# Shaping a minibinder for an L,D-transpeptidase domain

We begin with a 63-residue minibinder set against an L,D-TPase catalytic domain-containing protein from Gammaproteobacteria. Every structure and outcome here comes from computational prediction, and none is measured.

Target sequence: MSRLRRGCAGLLCLLLTGLAAAEAPERPPVWLRVDTDRLELHVMHNGERLRTYDNIAIGRYGTTTAKRAGDGMTPLGEFHIVRIAPRTDFHRFYGLDYPNLAHARAGLQAGRITATQFERIRQALQRGIEPPQHTALGGYIGIHGLGDGDPAVHADFNWTEGCIALTNEQVDDLAQWIDKGVRVVIE

Starting binder: MKKEKKELSDKNLKDYKEYVKIHKFLKKKLKEAEEKGSSDAEIIQDMIILYHLAHRAAIKANQ

Folding the sequences together gives this model.
């Protein structure tokens, strides 16, 4: 009785099922580099550029190390993907853990957020979840497409309020690399 | 050769946001009219083209 329950057939089926699932293609571990001077987004692995997306758009007023709600600027720094929304008004949206600790510290030091708000941001970042999105620092920063936007405006202007915009086709192609926790460096 | 992008002016940002909203609405109405076989589909398509042209002209005029 115990030999039949330990039979090779049962173990072989579990191994084959596990091997089939493990044989599904895995993407290499990547991080994203946003070059705000060149207006490019690079998919990086082991120092190699696996993909480059040009013609990105950023905040209409450029970049900042101390972003505020409504300033029209893209936050510089290190972030991680914490939200993936595959059907939005901007086609796709890959949300970042903005504010990060650097922006939160700047906001606290400038008196724009309270110590209680700072601590809530810090705790969310420590837990790897989306921080509070409705403080004076703003929120809802991510990488997204155009949706029904005009590609000619995108090609000629930085038009966002702080997000990184790609074409709809580019953000679809980017999806193959996106997972929660992917590091994104905006520089 | 990397193309520099200009700042979209405050006025054009407001107009662009409104254009995107209405363009999306008109495309939804076009799809609905096409699914019904309604003759309104042709009119809605003409409105989309005209609105797009007006939007492009406004961006140019106000930038």
């Amino acid at each position: 009785m115990s030999r039949l329950r330990r039979g090779c057939a049962g173990l072989l089926c579990l191994l084959l099922t596990g091997l089939a699932a493990a044989e599904a293609p895995e993407r290499p571990p990547v991080w994203l580099r946003v070059d705000t001077d060149r207006l490019e987004l690079h998919v990086m692995h082991n120092g190699e550029r696996l993909r480059t997306y040009d013609n990105i758009a950023i905040g209409r007023y450029g970049t900042t190390t101390a972003k505020r709600a409504g300033d029209g600027m893209t936050p510089l720094g290190e972030f991680h993907i914490v939200r993936i929304a595959p059907r939005t008004d901007f086609h796709r949206f890959y949300g970042l853990d903005y504010p990060n600790l650097a922006h939160a510290r700047a906001g606290l030091q400038a008196g724009r957020i309270t110590a209680t708000q700072f601590e809530r941001i810090r705790q969310a970042l420590q837990r790897g979840i989306e921080p509070p999105q409705h403080t004076a620092l703003g929120g809802y920063i991510g990488i997204h497409g155009l949706g029904d936007g005009d590609p000619a405006v995108h090609a000629d202007f930085n038009w966002t309020e702080g997000c990184i915009a790609l074409t709809n086709e580019q953000v679809d192609d980017l999806a193959q690399w996106i997972d929660k926790g992917v590091r994104v460096v905006i520089e | 050769m990397k193309k520099e992008k200009k700042e979209l002016s405050d006025k054009n940002l407001k107009d662009y946001k409104e254009y995107v909203k209405i363009h999306k609405f008109l495309k939804k109405k076009l799809k609905e009219a096409e699914e019904k076989g309604s003759s309104d589909a042709e009119i809605i398509q003409d409105m989309i083209i005209l609105y797009h042209l007006a939007h492009r002209a406004a961006i140019k005029a106000n930038q």

The binder has an extended N-terminal loop and two helices. The loop runs along target residues 154 to 158, where binder K6 and L8 make backbone hydrogen bonds. Helix 1 stretches from target R60 to D148, while helix 2 meets target D150 and F157.

Each step is compared with the reference, our best design up to that point. Swaps always name binder residues.

## 1. K17I

Binder K17, on helix 1, forms a salt bridge with target E161. Is binding impaired by K17I?

No, it is predicted to be preserved, and the reference stays as it is. I17 finds no lasting partner, while binder H23 comes to rest against target D148. The bridge seems dispensable, perhaps because water competes well for such charged pairs.

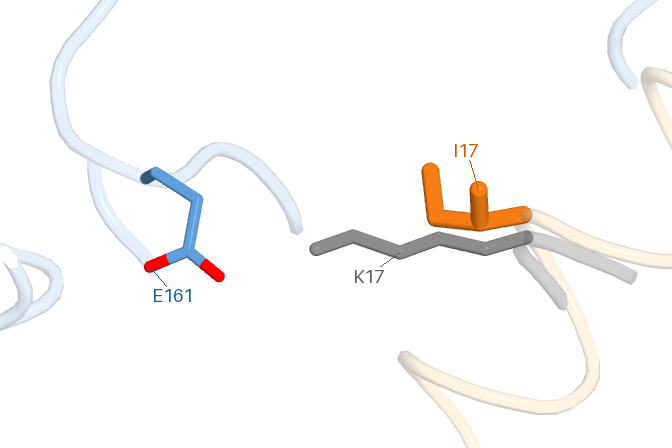
K17I beside target E161, with the old side chain in gray, the new one in orange and the target in blue. Each close-up shows one of several predicted models, with close polar atoms joined by dashes; the text counts only contacts that most of the models share.

## 2. D15Y

Binder D15, also on helix 1, has no regular contact with the target. Would D15Y hurt how this binder sticks?

No, it is actually predicted to help, so Y15 joins the reference. The tyrosine stays clear of the target too, so the contacts do not explain the gain. Aspartate is a poor helix former, and replacing it may steady the helix.

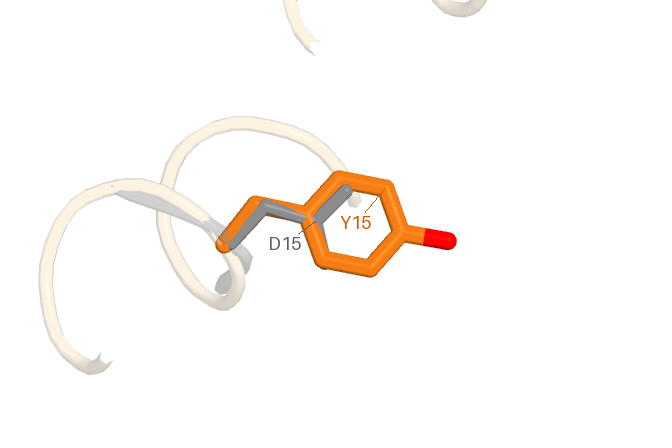
D15Y, with no target residue near enough to be drawn.

## 3. L8Y

In the loop, binder L8 nestles against target F157 and W159, and its backbone hydrogen-bonds to that of N158. Is there any binding benefit from L8Y?

None. It is a large predicted liability, and we keep leucine. The variant cannot be placed on the target with any certainty. Leucine's size and shape probably suit this spot in a way that a long, flat ring does not.

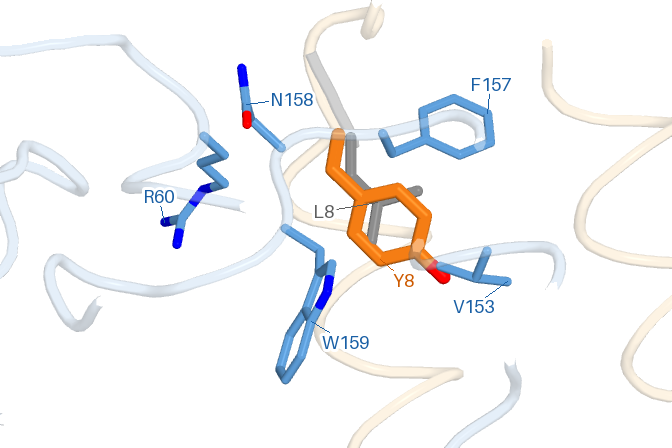
L8Y among target R60, V153, F157, N158 and W159.

## 4. Y16H/I59R

Binder Y16 lies against target G149, D150, V153 and W159 and hydrogen-bonds to the D150 backbone. Binder I59, on helix 2, leans on target F157. Does Y16H/I59R improve or worsen binding?

It worsens predicted binding greatly, and neither swap is kept. No reliable bound arrangement emerges. Histidine lacks tyrosine's reach, and arginine brings charge to a nonpolar contact, so either or both could be responsible.

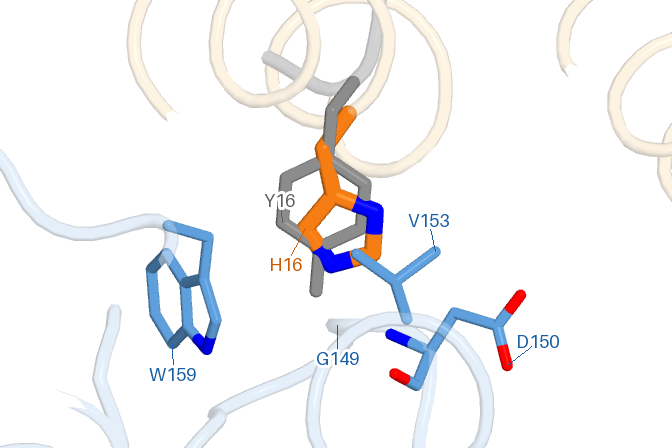
Y16H overlaid on the reference pose, with target G149, D150, V153 and W159.

## 5. D10P

Early in helix 1, binder D10 makes a salt bridge with target R60 and a hydrogen bond with Y61. What does D10P do to binding?

It weakens predicted binding, so D10 stays. P10 only grazes those target residues. Proline can sit comfortably at the start of a helix, but it has neither a charge nor a polar side chain, which likely explains the loss.

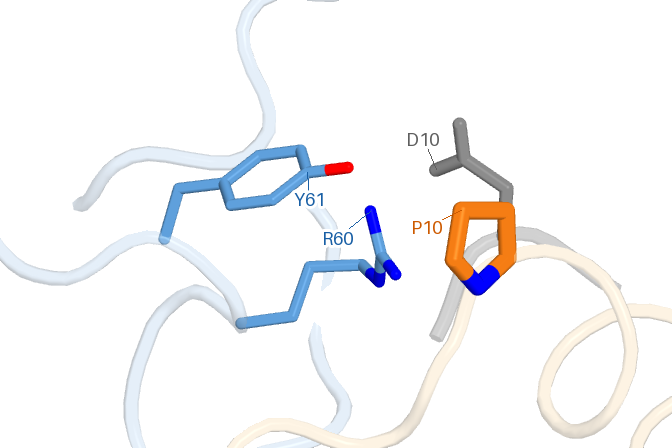
D10P next to target R60 and Y61.

## 6. Q45E/H52Y

On helix 2, binder Q45 has no consistent target partner, and H52 just brushes target D150. Is Q45E/H52Y worth pursuing?

Yes, it is predicted to bind better, and both swaps enter the reference. E45 remains out of contact, while Y52 rests against target D150 and hydrogen-bonds to it. Binder R56 gains a salt bridge to target D156, and binder H23 loses a hydrogen bond to the target's D148 backbone. The new contacts may help, but we cannot credit either swap alone.

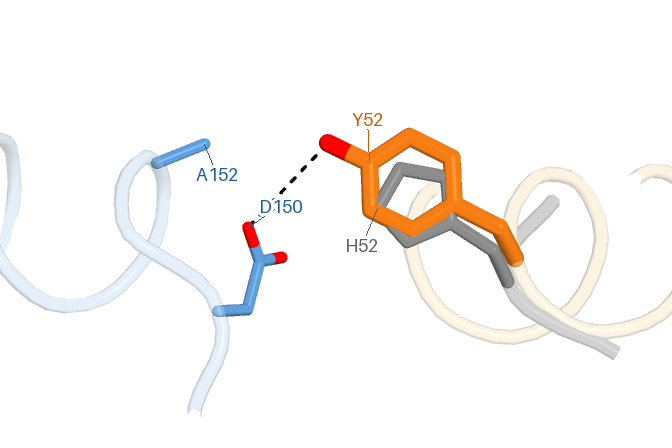
H52Y near target D150 and A152.

## 7. E7D/S9R

In the loop, binder E7 rests against target Y61, and S9 lightly touches target R60. Is binding impaired by E7D/S9R?

Yes, severely in the prediction, so we drop both. The way this variant sits is unresolved. Arginine could repel target R60, or either swap could disturb the loop's path into helix 1.

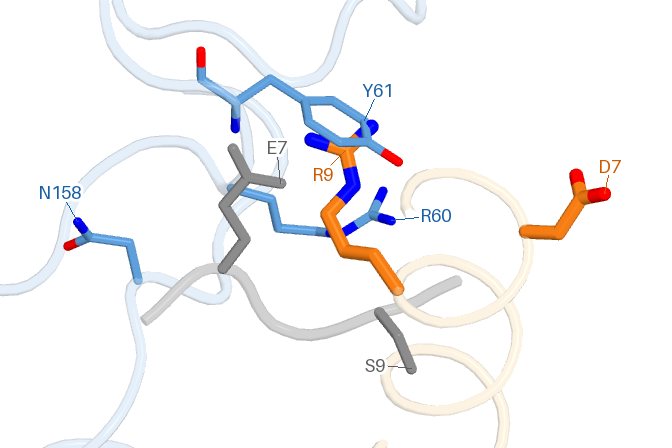
E7D/S9R superimposed on the reference pose, with target R60, Y61 and N158.

## 8. L13A/Y16W

Binder L13 leans on target R60, and Y16 covers the patch around target V153 and W159 while bonding to the D150 backbone. Would L13A/Y16W hurt how the binder sticks?

Yes, it is predicted to hurt badly, and the reference stands. We get no trustworthy complex. Alanine offers less nonpolar surface than leucine, while tryptophan is bulkier than tyrosine and lacks its hydroxyl. We cannot tell how the cost divides between them.

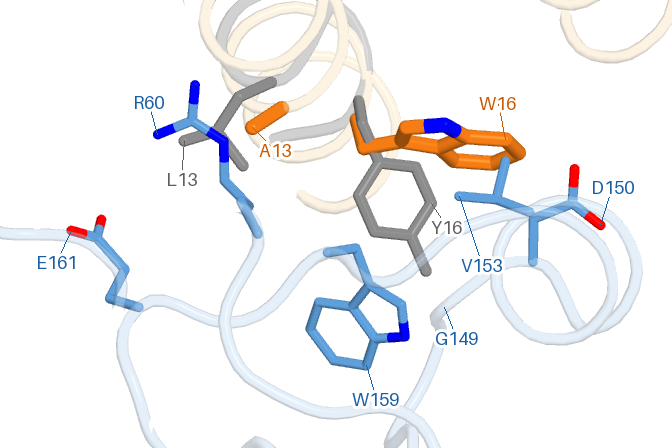
L13A/Y16W laid over the reference pose, with target R60, D150, V153, W159 and E161 among the residues drawn.

## 9. Y52W

Binder Y52 lies against target D150 and hydrogen-bonds to it. Does Y52W bring any binding benefit?

No, it is a predicted liability, and Y52 remains. W52 still hydrogen-bonds to D150, but binder R56 loses its salt bridge to that aspartate and settles against target A152. The larger ring may be crowding the arginine out of place.

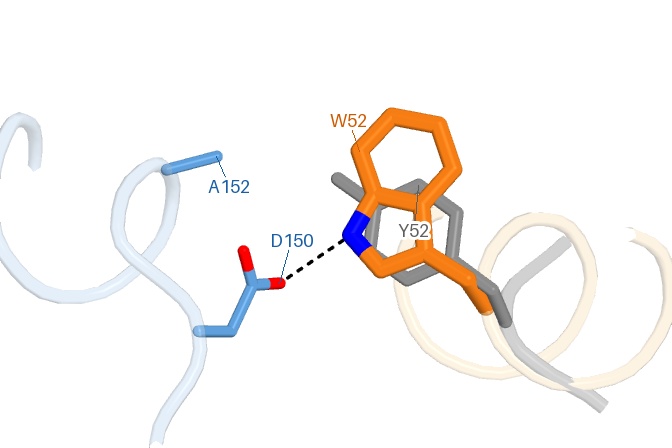
Y52W beside target D150 and A152.

## 10. H23K

Binder H23, on helix 1, makes only glancing contact with target D148. Does H23K improve or worsen binding?

Neither; the prediction looks neutral, so we keep H23. K23 lies along D148 and hydrogen-bonds to its backbone. Meanwhile binder K24 no longer rests on D148, and binder R56 loses its bridge to target D156. The gains and losses may simply cancel.

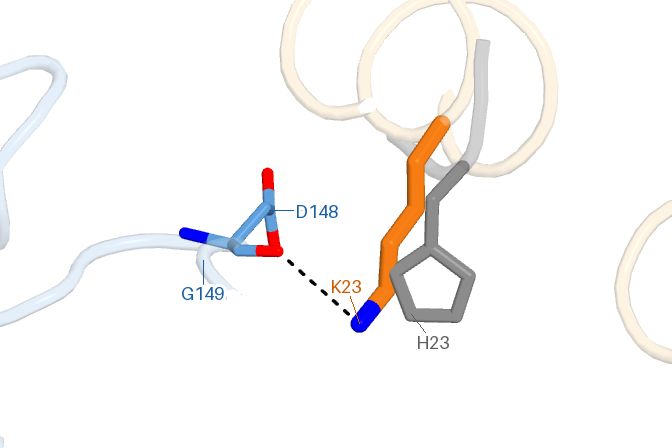
H23K with target D148 and G149.

## 11. Y52I

We return to binder Y52 and its hydrogen bond to target D150. What does Y52I do to binding?

Nothing notable; predicted binding holds steady, and the reference is unchanged. I52 has no lasting target contact, and binder R56 loses its bridge to target D156. However, binder Y19 now meets target D150, and H23 bonds to the target's D148 backbone. Tyrosine's hydrogen bond thus looks replaceable. Unlike tryptophan, isoleucine leaves the R56 bridge to D150 intact, which may matter more.

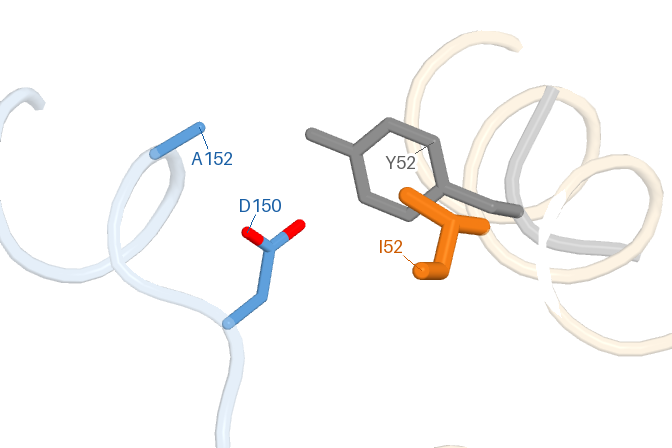
Y52I near target D150 and A152.

## 12. L8Q

Binder L8 sits against target F157 and W159, with backbone hydrogen bonds to R60 and N158. Is L8Q worth pursuing?

No, it is predicted to bind far worse, and we discard it. Its position on the target becomes uncertain. Glutamine is close to leucine in size, but its polar amide is probably a poor partner for these aromatic rings.

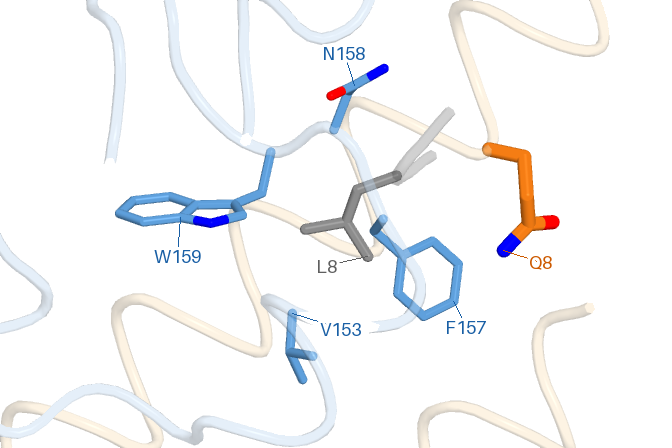
L8Q overlaid on the reference pose, with target V153, F157, N158 and W159.

## 13. H55K

On helix 2, binder H55 hydrogen-bonds to target D150. Is binding impaired by H55K?

Yes, predicted binding falls a long way, so H55 stays. K55 does form a salt bridge with D150. Yet binder Y52 loses its hydrogen bond to D150, and binder R56 loses its bridges to both D150 and D156. Lysine appears to take over an aspartate that the compact histidine shares with its neighbors.

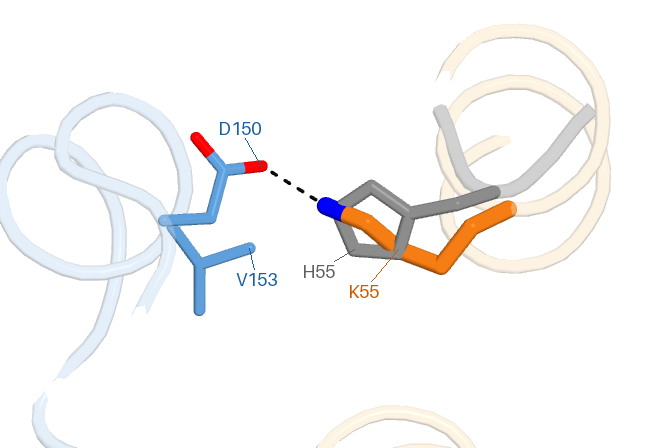
H55K beside target D150 and V153.

## 14. K3F/L8Y

Near the N-terminus, binder K3 skims target D156, while L8 lies against target F157 and W159. Would K3F/L8Y hurt how the binder sticks?

Yes, it is predicted to hurt a great deal, and neither swap carries forward. No dependable binding mode appears. L8Y alone does similar damage in step 3, so it is the likely cause, and K3F does not rescue it.

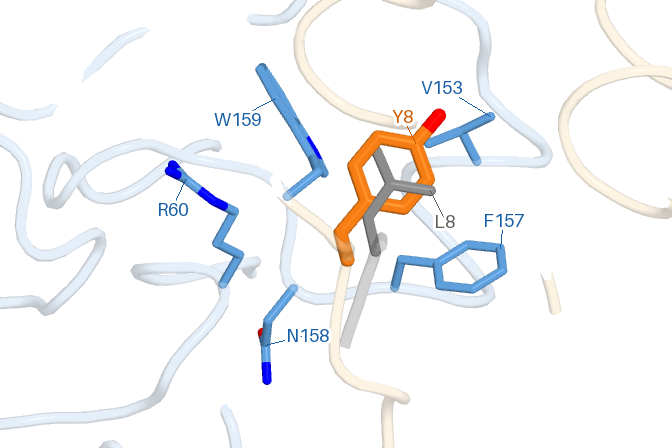
L8Y with target R60, V153, F157, N158 and W159.

## 15. S9Q

Binder S9, the last residue before helix 1, has only faint contact with target R60. Is there any binding benefit from S9Q?

None. The predicted loss is large, and we keep serine. The variant finds no convincing placement, which so slight a contact cannot explain. Serine often caps the start of a helix, and longer side chains do that poorly. Such a role would also fit the result with S9R in step 7.

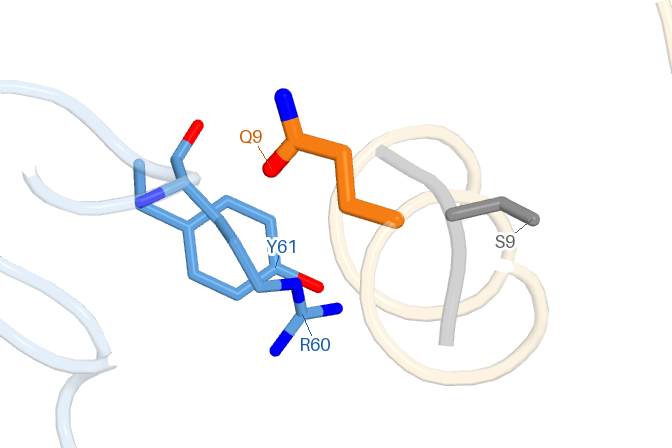
S9Q superimposed on the reference pose, with target R60 and Y61.

## 16. L8T

Consider binder L8 again, tucked against target F157 and W159. Does L8T improve or worsen binding?

It worsens predicted binding sharply, so leucine remains. The modelled complex is unreliable. Threonine is shorter, partly polar and branched close to the backbone. Together with tyrosine and glutamine, it suggests that this site wants both leucine's shape and its nonpolar surface.

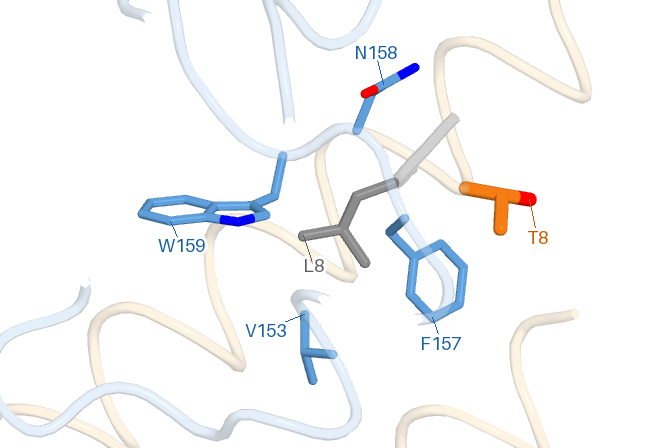
L8T laid over the reference pose, with target V153, F157, N158 and W159.

## 17. L13T/V20I

Along helix 1, binder L13 rests on target R60, and V20 lies against target D148 and G149. What does L13T/V20I do to binding?

It greatly weakens predicted binding, and both swaps are set aside. The binder's placement is left in doubt. Threonine may cover R60 poorly, or isoleucine may be too large for the close approach to G149. As in step 8, shrinking L13 accompanies a large loss, but neither step tests it alone.

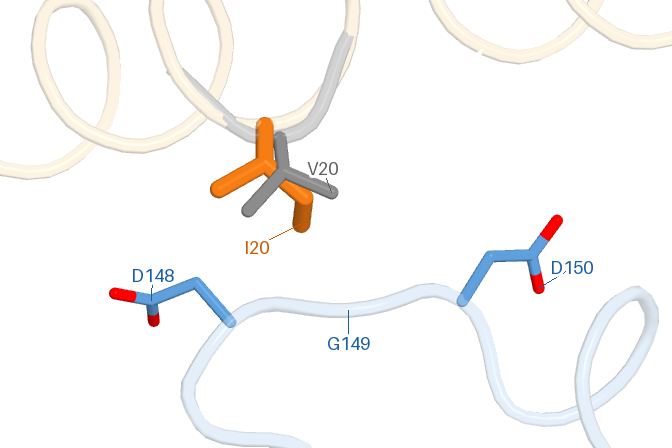
V20I overlaid on the reference pose, with target D148, G149 and D150.

## 18. E7A

In the loop, binder E7 lies against target Y61. Is E7A worth pursuing?

Yes, it is predicted to bind better and becomes the reference. A7 only brushes target R60, F157 and N158, but binder L8 now also reaches target V153. Removing a long, charged side chain may let the loop settle closer. Aspartate, tried alongside S9R in step 7, is shorter too but keeps the charge.

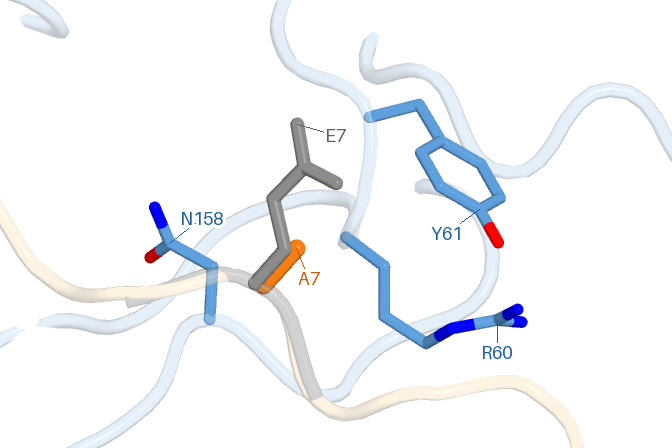
E7A near target R60, Y61 and N158.

## What this target wants

The best design carries E7A/D15Y/Q45E/H52Y. It is predicted to bind far better than the starting design, with a confidently modelled interface.

Final binder: MKKEKKALSDKNLKYYKEYVKIHKFLKKKLKEAEEKGSSDAEIIEDMIILYYLAHRAAIKANQ

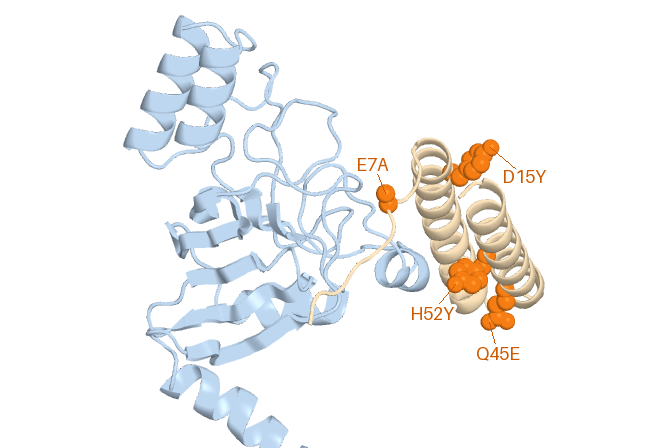
The final complex, with the target in pale blue, the binder in pale orange and the side chains that differ from the start as orange spheres.

In the binder's loop, the predictions favor leucine at 8 against target V153, F157 and W159, with alanine at 7 and serine at 9 on either side. K5 and K6 also hold the loop to the target, though neither is varied here.

On helix 1, they favor aspartate at 10 for target R60 and Y61. Binder Y16, L13 and V20, along with I59 on helix 2, supply aromatic and nonpolar contacts that look worth keeping, although each is changed only as part of a pair. Binder positions 17 and 23 appear more forgiving, and tyrosine is preferred to aspartate at 15 despite lying off the interface.

On helix 2, the predictions favor binder H55 and R56 sharing target D150, with tyrosine or isoleucine at 52. They weigh against tryptophan at 52, lysine at 55, proline at 10, a long side chain at 9, and polar or oversized replacements at 8. Around this acidic patch, a new hydrogen bond or salt bridge has to be weighed against the ones it displaces.